# Side-chain swaps in a minibinder against a DUF3883 domain-containing protein

The starting design was a 63-residue minibinder built around β-strands, and it had no well-defined position on its target, a DUF3883 domain-containing protein from an unclassified Mesorhizobium. All structures and effects described here came from computational prediction, and none was measured.

Target sequence: MDRDQKVGARGEEIVYRAELERVRLLGHGEPEKHVIWVSRTHPGADHDIRSIDKEGKPLWLEVKSTMGVDGRFEWPQREFEKALRERDQYILWRVYEAHTTHPIAKPFANPAGLLERCMLRVD

Starting binder sequence: MKIAIYNKNGTLLVELDDVDPDDVRIAPDKDDPKILFIFFSDGSVQFVDLGDSEYTLSIWKED

Structure prediction before any mutation:
């Protein structure tokens, strides 16, 4: 199995399991009804994980993993267009050190908006 | 304030420096007790895979 595929799958699993716990802590006894790992069953989807916020509104999560602390990631057109449509309900999750026993995942809400405000540099 | 998680052998697994205890929540994975999550108020999540080893969770404040 390609090491990049393993790192990507691990990053998605980390976010998925963390979201299950977050949603459970919000008071949902069956968090798996609200947190769906879409990309596992539908690899062509425009997001990786569907979840909910604290008010029950839908969230679309995209997971970008790396083995190091490098911030680089690829943003395919279909995913970018989803981010443009969903704005604050689209969350880019960056998973750093995804190959270790202690990865850290960081959320960036509305990453399309961050890009438009020149918070990201594109060469 | 410092919070640290050690395994049973005293090996440091995770160290959180200069944290406000009100800004963190530590929760085990419901189905896998070898997994801990540390949720931060900024939305970040530290995932900790404790492995097959027993562990000791130690939390203290630096004075």
């Amino acid at each position: 199995m390609d090491r990049d595929q393993k790192v990507g799958a691990r990053g998605e699993e980390i976010v998925y399991r963390a979201e299950l716990e977050r949603v459970r802590l919000l008071g949902h006894g069956e968090p798996e009804k609200h947190v769906i790992w879409v990309s596992r069953t539908h690899p062509g989807a425009d997001h990786d994980i569907r979840s909910i916020d604290k008010e029950g509104k839908p969230l679309w999560l995209e997971v970008k993993s790396t083995m190091g602390v490098d911030g680089r990631f690829e943003w395919p057109q279909r995913e970018f267009e989803k981010a443009l449509r969903e704005r604050d309900q689209y969350i880019l999750w960056r998973v750093y050190e995804a190959h270790t026993t202690h990865p850290i995942a960081k959320p960036f809400a509305n990453p399309a908006g961050l890009l438009e405000r020149c918070m990201l540099r594109v060469d | 304030m410092k919070i640290a998680i050690y395994n049973k052998n005293g090996t440091l697994l995770v160290e959180l420096d200069d944290v406000d205890p009100d800004d963190v929540r530590i929760a085990p994975d419901k189905d896998d007790p070898k997994i801990l999550f540390i949720f931060f108020s900024d939305g970040s999540v530290q995932f900790v895979d404790l492995g097959d080893s027993e562990y000791t969770l130690s939390i203290w404040k630096e004075d």

Each design was made by swapping binder residues in the best design up to that point, called the parent.

## 1. Phe47Arg

Phe47, in the fifth strand of the unplaced starting design, had no assignable contacts. Carrying Phe47Arg, the design was predicted to bind more weakly than the parent and was set aside. It too lacked a settled position, so contacts could not explain the decline.

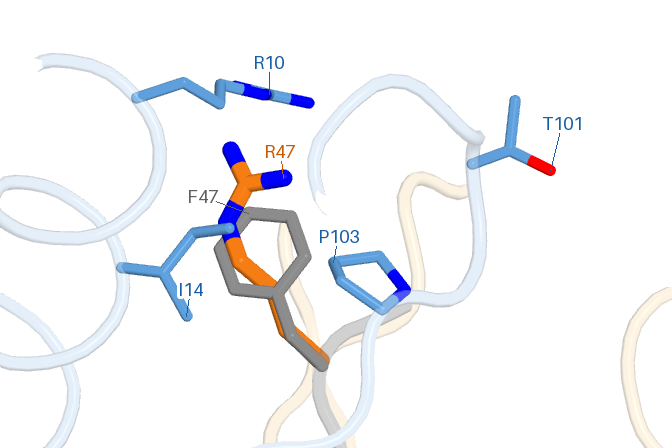
Phe47Arg, with the old side chain in gray, the new one in orange, and target Arg10, Ile14, Thr101 and Pro103 in blue. Dashes in these pictures mark polar contacts in a single prediction; only those that persist from model to model count as bonds in the text.

## 2. Leu13Ile

Leu13, in the second strand, likewise had no defined partner. Leu13Ile made for a better predicted binder, which became the parent. The binder now took a definite position, with Ile13 resting against target His102. Because β-branched residues favor strands, isoleucine may have steadied this segment.

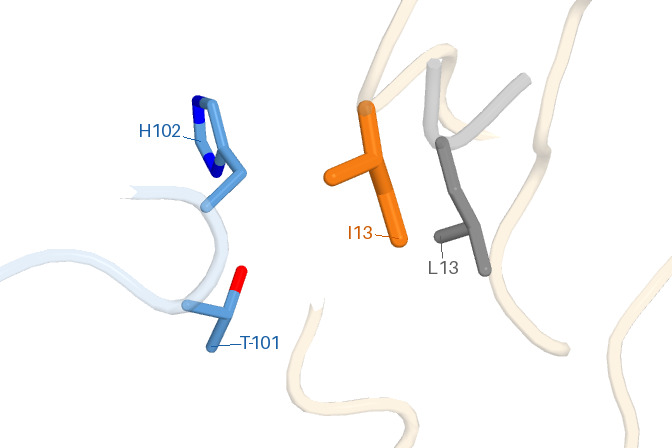
Leu13Ile beside target Thr101 and His102.

## 3. Arg25Gln, Phe47Arg and Gly51Asp

In the parent, Arg25 lay against target Leu25, and the loop residue Gly51 had no persistent contact. Phe47 packed against target Ile14 and Pro103, sharing a backbone hydrogen bond with the latter. Of the parent and this variant, the better modelled binder was the variant, and all three swaps were kept.

Arg47 preserved the contacts of phenylalanine and added a salt bridge to target Glu13, despite the nearby positive charges of target Arg10 and Arg17. Gln25 only grazed target Leu25, and Asp51 found no partner. Elsewhere, binder Ile35 met target Arg17, binder Asp49 formed a salt bridge with target Arg10, and binder Ile13 left target His102. The new charge pairs plausibly helped, but Phe47Arg alone had hurt the starting design, so any benefit apparently depended on the surrounding sequence.

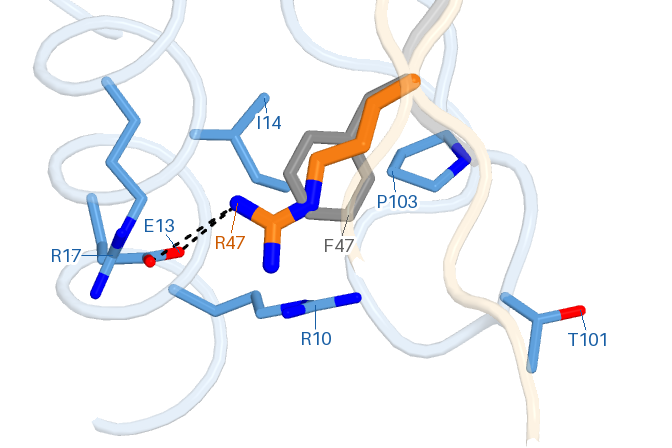
Phe47Arg among target Arg10, Glu13, Ile14, Arg17, Thr101 and Pro103.

## 4. Asp29Tyr and Ser44Trp

Asp29, in a loop, formed a salt bridge with target Arg17 and lay near the like-charged target Glu21. Ser44 brushed target Ala105, Lys106 and Pro107. With both swaps, the design was expected to bind far more weakly and was dropped. It could no longer be placed reliably. Either aromatic ring might have crowded the interface.

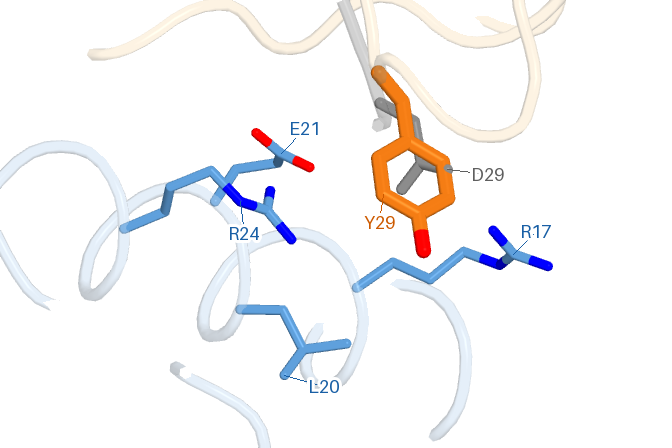
Asp29Tyr, overlaid on the parent's pose, near target Arg17, Leu20, Glu21 and Arg24.

## 5. Asp49Gly

Asp49 paired with target Arg10 and held target Thr101 through packing and a backbone hydrogen bond. Asp49Gly made for a far worse computed binder, and the parent stood. No dependable binding mode remained, probably because glycine removed the carboxylate and loosened the fifth strand.

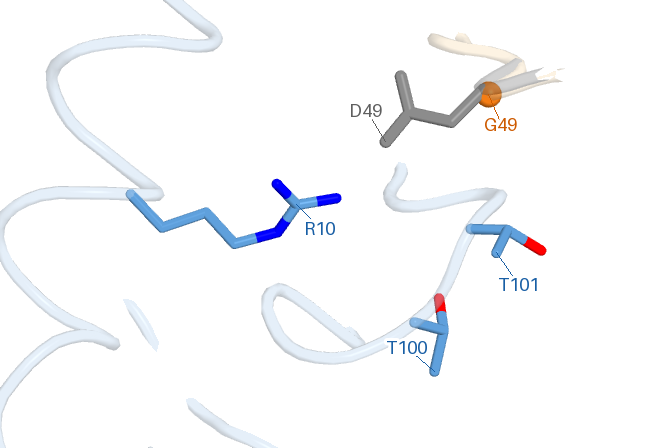
Asp49Gly with target Arg10, Thr100 and Thr101.

## 6. Phe40Lys

Phe40, in the fourth strand, made only glancing contact with target Ile104. Between the parent and the Phe40Lys variant, the prediction favored the parent, which was retained. The variant's placement was uncertain. So light a contact hardly explained this, and the ring may instead have supported the binder's own fold.

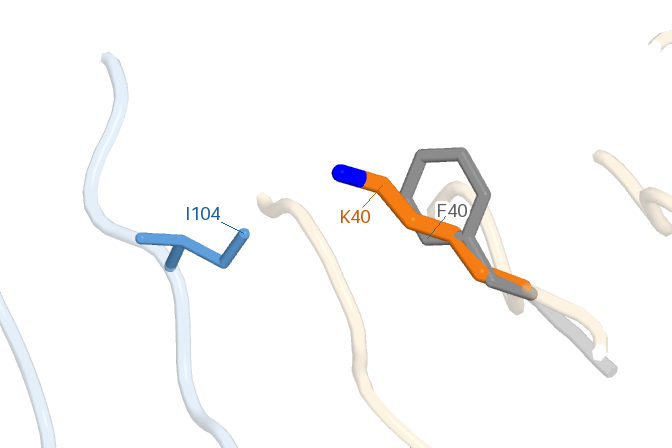
Phe40Lys next to target Ile104.

## 7. Gln25Gly, Asp29Ser and Phe39Tyr

Gln25 grazed target Leu25, Asp29 paired with target Arg17, and Phe39 rested on the target helix at Glu21, Arg22 and Leu25. Carrying these swaps, the design was predicted to bind far more weakly and was discarded. It lost its defined position. A flexible glycine in a strand or an added hydroxyl against the helix could have been responsible, but the effects were not separated.

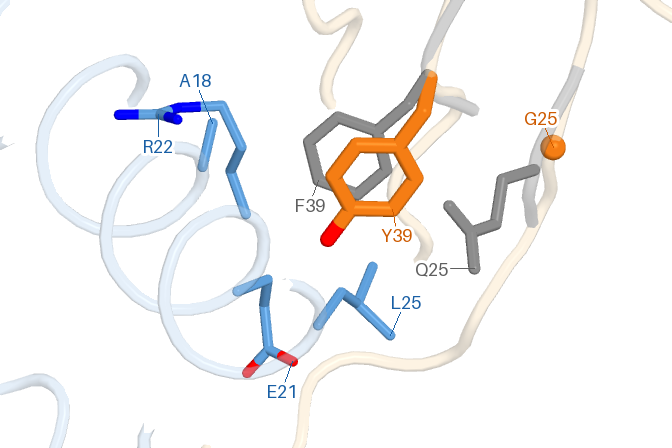
Phe39Tyr and Gln25Gly, overlaid on the parent's pose, with target Ala18, Glu21, Arg22 and Leu25.

## 8. Ile59Tyr

Ile59, in the sixth strand, had no lasting contact with the target. Ile59Tyr gave a better modelled binder and was carried forward. Tyr59 also stayed off the interface, so the contacts did not explain the gain.

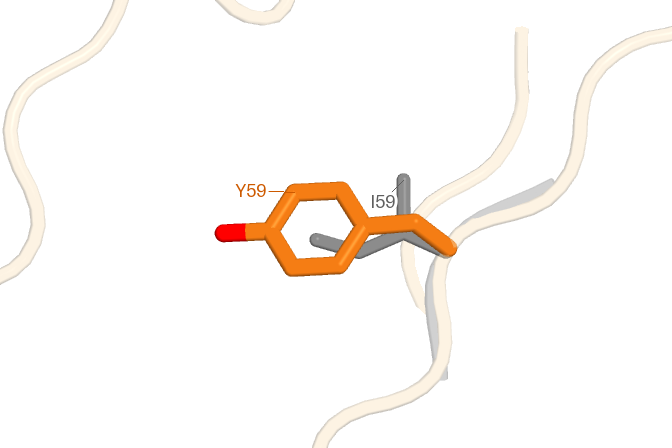
Ile59Tyr, with no target residue close enough to be drawn.

## 9. Val24Ile and Asp29Ser

Val24, in the third strand, had no regular target partner, whereas Asp29 formed its salt bridge with target Arg17. Of the two designs, the better predicted binder was the variant, which became the parent. Ile24 remained out of contact, and Ser29 lightly touched target Arg17 and Glu21. The salt bridge was thus dispensable here. A neutral residue near target Glu21, or improved packing within the binder, may have supplied the gain.

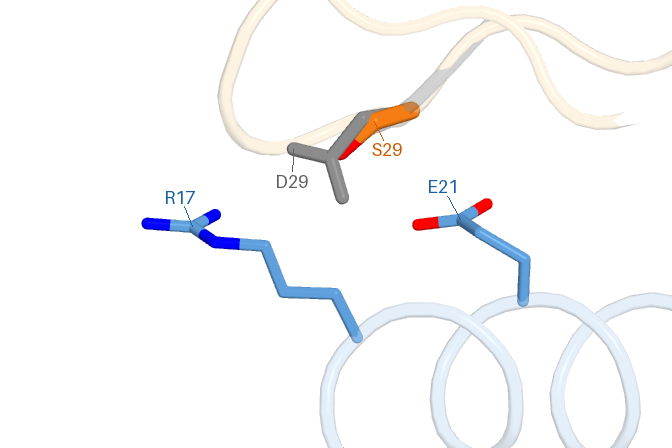
Asp29Ser near target Arg17 and Glu21.

## 10. Ala27Val, Lys30Leu and Arg47Tyr

Ala27 skimmed target Leu25, while Lys30 lay against target Arg24 and hydrogen-bonded through its backbone to target Glu21. Arg47 engaged target Glu13, Ile14 and Pro103. With the three swaps, the design was computed to bind more weakly and was not kept.

Val27 packed more fully against target Leu25, and Leu30 preserved the lysine's contacts. Tyr47 retained the packing and backbone bond but not the salt bridge to target Glu13, and binder Phe39 parted from target Arg22. The missing charge pair was a plausible cause, though it was not isolated.

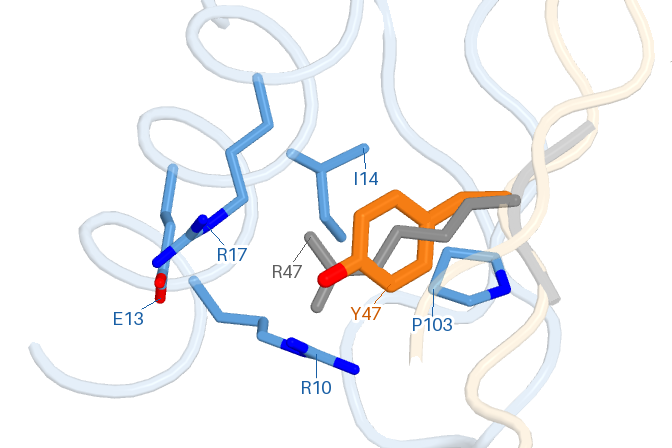
Arg47Tyr among target Arg10, Glu13, Ile14, Arg17 and Pro103.

## 11. Ala4Gly

Ala4, in the first strand, did not engage the target. Ala4Gly left predicted binding essentially unchanged, and the parent was retained. Gly4 made no lasting contact either, suggesting that the methyl group mattered little to the interface.

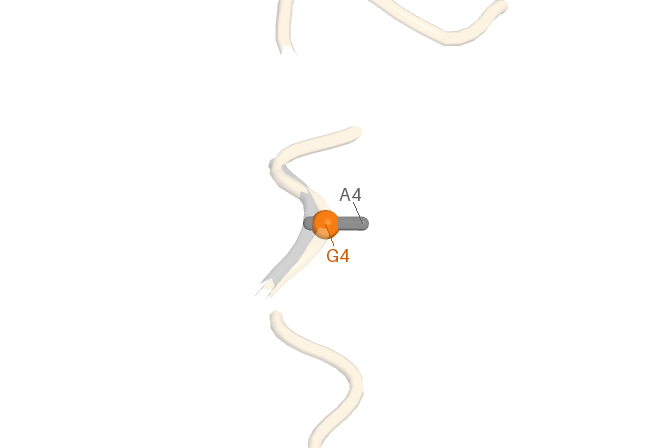
Ala4Gly, with no target residue within drawing range.

## 12. Ala27Ile

Ala27, in the third strand, only just reached target Leu25. Of the parent and the Ala27Ile variant, neither was clearly the better modelled binder, so alanine stayed. Ile27 did pack against target Leu25, but extra hydrophobic contact at this spot seemed to add little.

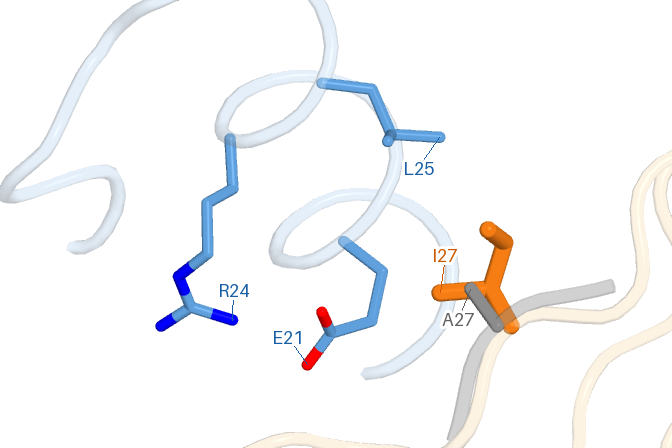
Ala27Ile facing target Glu21, Arg24 and Leu25.

## 13. Lys30Pro, Phe37Leu and Val45Ile

Lys30 contacted target Glu21 and Arg24, and Phe37 covered target Arg17, Ala18 and Glu21. Val45 sat against target Ala18 and Trp93, with a backbone hydrogen bond to target Ala105. Carrying all three swaps, the design was expected to bind far more weakly and was abandoned.

No reliable arrangement was found for the complex. Proline could have distorted the loop, leucine could have covered less of the helix, or isoleucine could have overfilled a snug site.

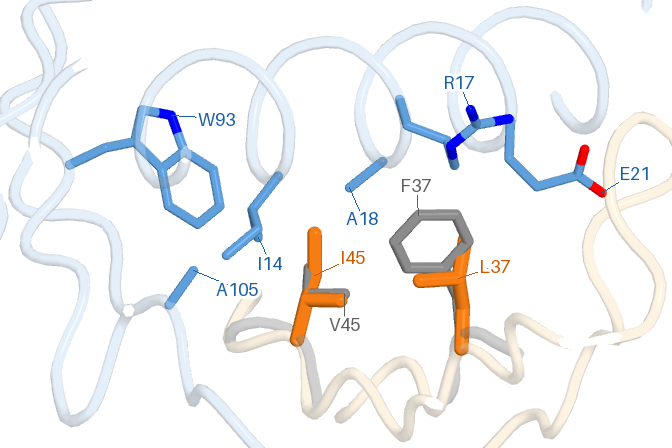
Val45Ile and Phe37Leu with target Ile14, Arg17, Ala18, Glu21, Trp93 and Ala105.

## 14. Ser53Pro

Ser53 lay in a loop without a consistent target contact. Ser53Pro made for a better predicted binder, which became the parent. Pro53 also had no partner, so the contacts offered no explanation, although proline may have stiffened the loop.

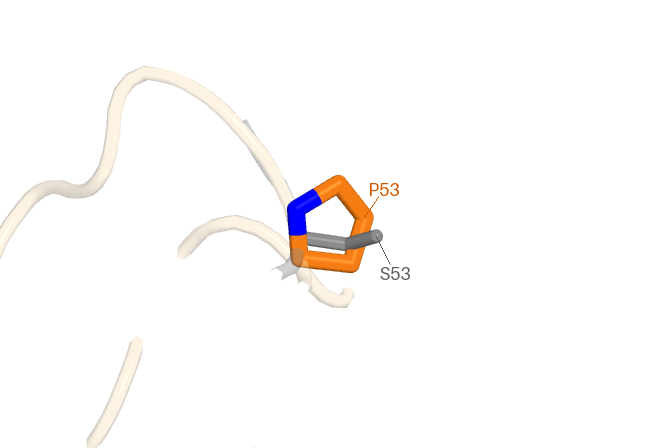
Ser53Pro, with no target residue near enough to appear.

## 15. Arg47Ser

Arg47 formed the salt bridge to target Glu13 and lay across target Ile14 and Pro103. Between the parent and the Arg47Ser variant, the better computed binder was the parent, which stayed. Ser47 kept only the backbone hydrogen bond to target Pro103. Binder Ile35 lost target Arg17, while binder Lys30 gained packing against target Glu21. Serine probably suffered from providing neither charge pairing nor packing.

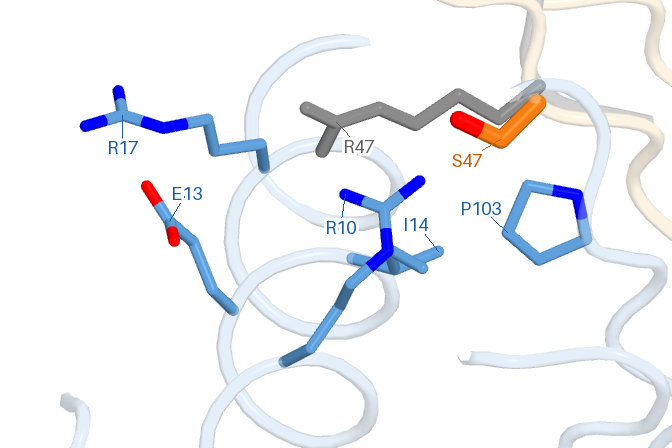
Arg47Ser with target Arg10, Glu13, Ile14, Arg17 and Pro103.

## 16. Asp49Glu

Asp49 paired with target Arg10, and both packed against and shared a backbone bond with target Thr101. Carrying Asp49Glu, the design was predicted to bind far more weakly and was set aside.

Glu49 reproduced all these contacts, but others shifted. Binder Arg47 lost its salt bridge to target Glu13 and moved away from target Arg17, which also lost binder Ile35 and instead paired with binder Asp31. The extra methylene may have preserved the local bridge at the expense of the neighboring interface.

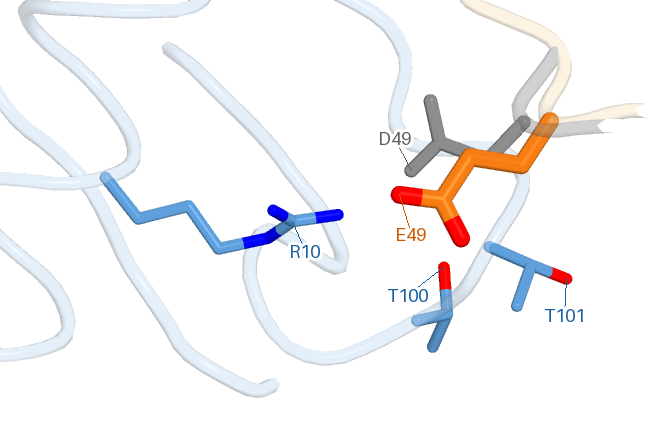
Asp49Glu beside target Arg10, Thr100 and Thr101.

## 17. Arg47Lys

Arg47 reached target Glu13 while resting on target Ile14 and Pro103. Arg47Lys made for a far worse modelled binder, and arginine was retained. Lys47 kept the packing and backbone bond but formed no salt bridge, suggesting that the reach and shape of the guanidinium group mattered beyond its charge. The contacts did not explain why lysine cost more than serine.

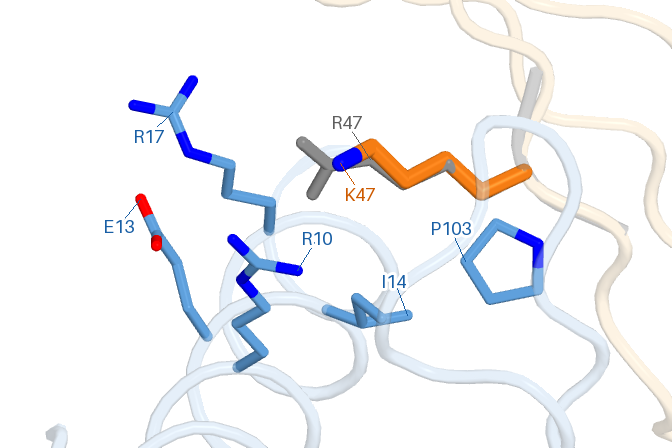
Arg47Lys among target Arg10, Glu13, Ile14, Arg17 and Pro103.

## 18. Asp42Glu and Gln46Lys

Asp42, in a loop, brushed target Pro107. Gln46 hydrogen-bonded to the backbone of target His102 and Pro103 and packed against target Ile104. Of the two designs, the parent was by far the better predicted binder and was kept.

Glu42 had no persistent contact, and Lys46 retained only the bond to target His102. Loss of the glutamine's amide and packing seemed the likelier cause, although neither swap was tested alone.

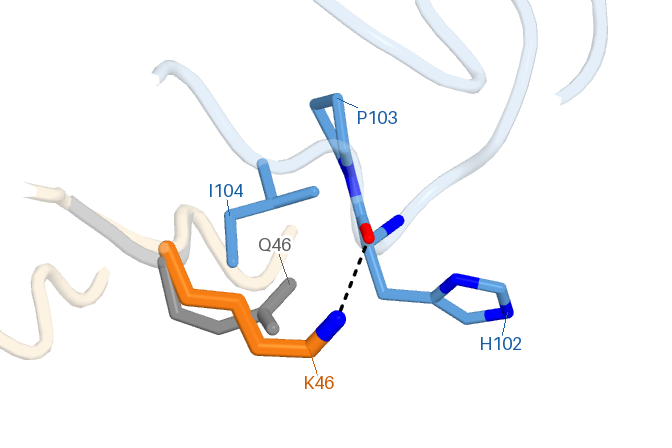
Gln46Lys alongside target His102, Pro103 and Ile104.

## The best design and what the target favored

Design 14 was the best overall, with a confidently modelled interface and far better predicted binding than the start. It carried Leu13Ile, Val24Ile, Arg25Gln, Asp29Ser, Phe47Arg, Gly51Asp, Ser53Pro and Ile59Tyr.

Final binder sequence: MKIAIYNKNGTLIVELDDVDPDDIQIAPSKDDPKILFIFFSDGSVQRVDLDDPEYTLSYWKED

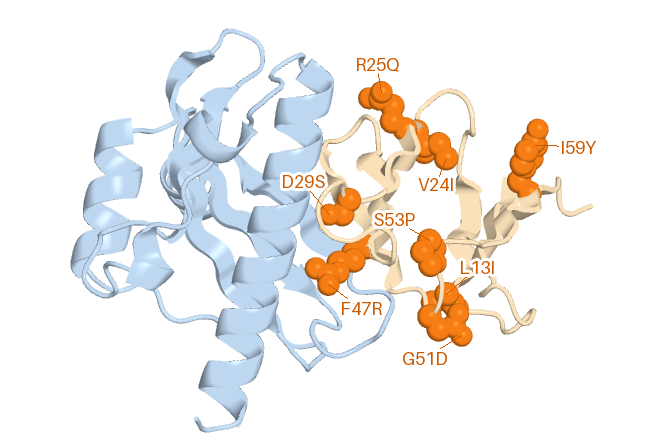
The final complex, with the target in pale blue, the binder in pale orange, and side chains that differ from the start as orange spheres.

The predictions favored a binder whose fifth strand ran along the target backbone, with binder Val45, Arg47 and Asp49 hydrogen-bonded to target Ala105, Pro103 and Thr101, respectively. Once the binder had a defined position, the clearest preferences were arginine at 47, reaching target Glu13, and the short carboxylate of aspartate at 49, meeting target Arg10. Combined swaps suggested, less firmly, keeping the amide of Gln46 and the compact Val45, which lay against target Trp93.

Beside this strand, the aromatic binder residues Phe37 and Phe39 covered the target helix from Arg17 to Leu25, flanked by binder Ile35 and Lys30. Binder Ile13 and Val14 supplied β-branched packing against target Thr101 and His102. Away from the interface, the predictions also favored Pro53 and Tyr59 in the binder.

Added bulk at binder position 27 brought no clear benefit. The predictions disfavored lysine at 40, serine at 47, glycine at 49 and large aromatics introduced together at 29 and 44. They also strongly disfavored Arg47Lys and Asp49Glu, so at these salt bridges side-chain length and shape appeared to matter along with charge.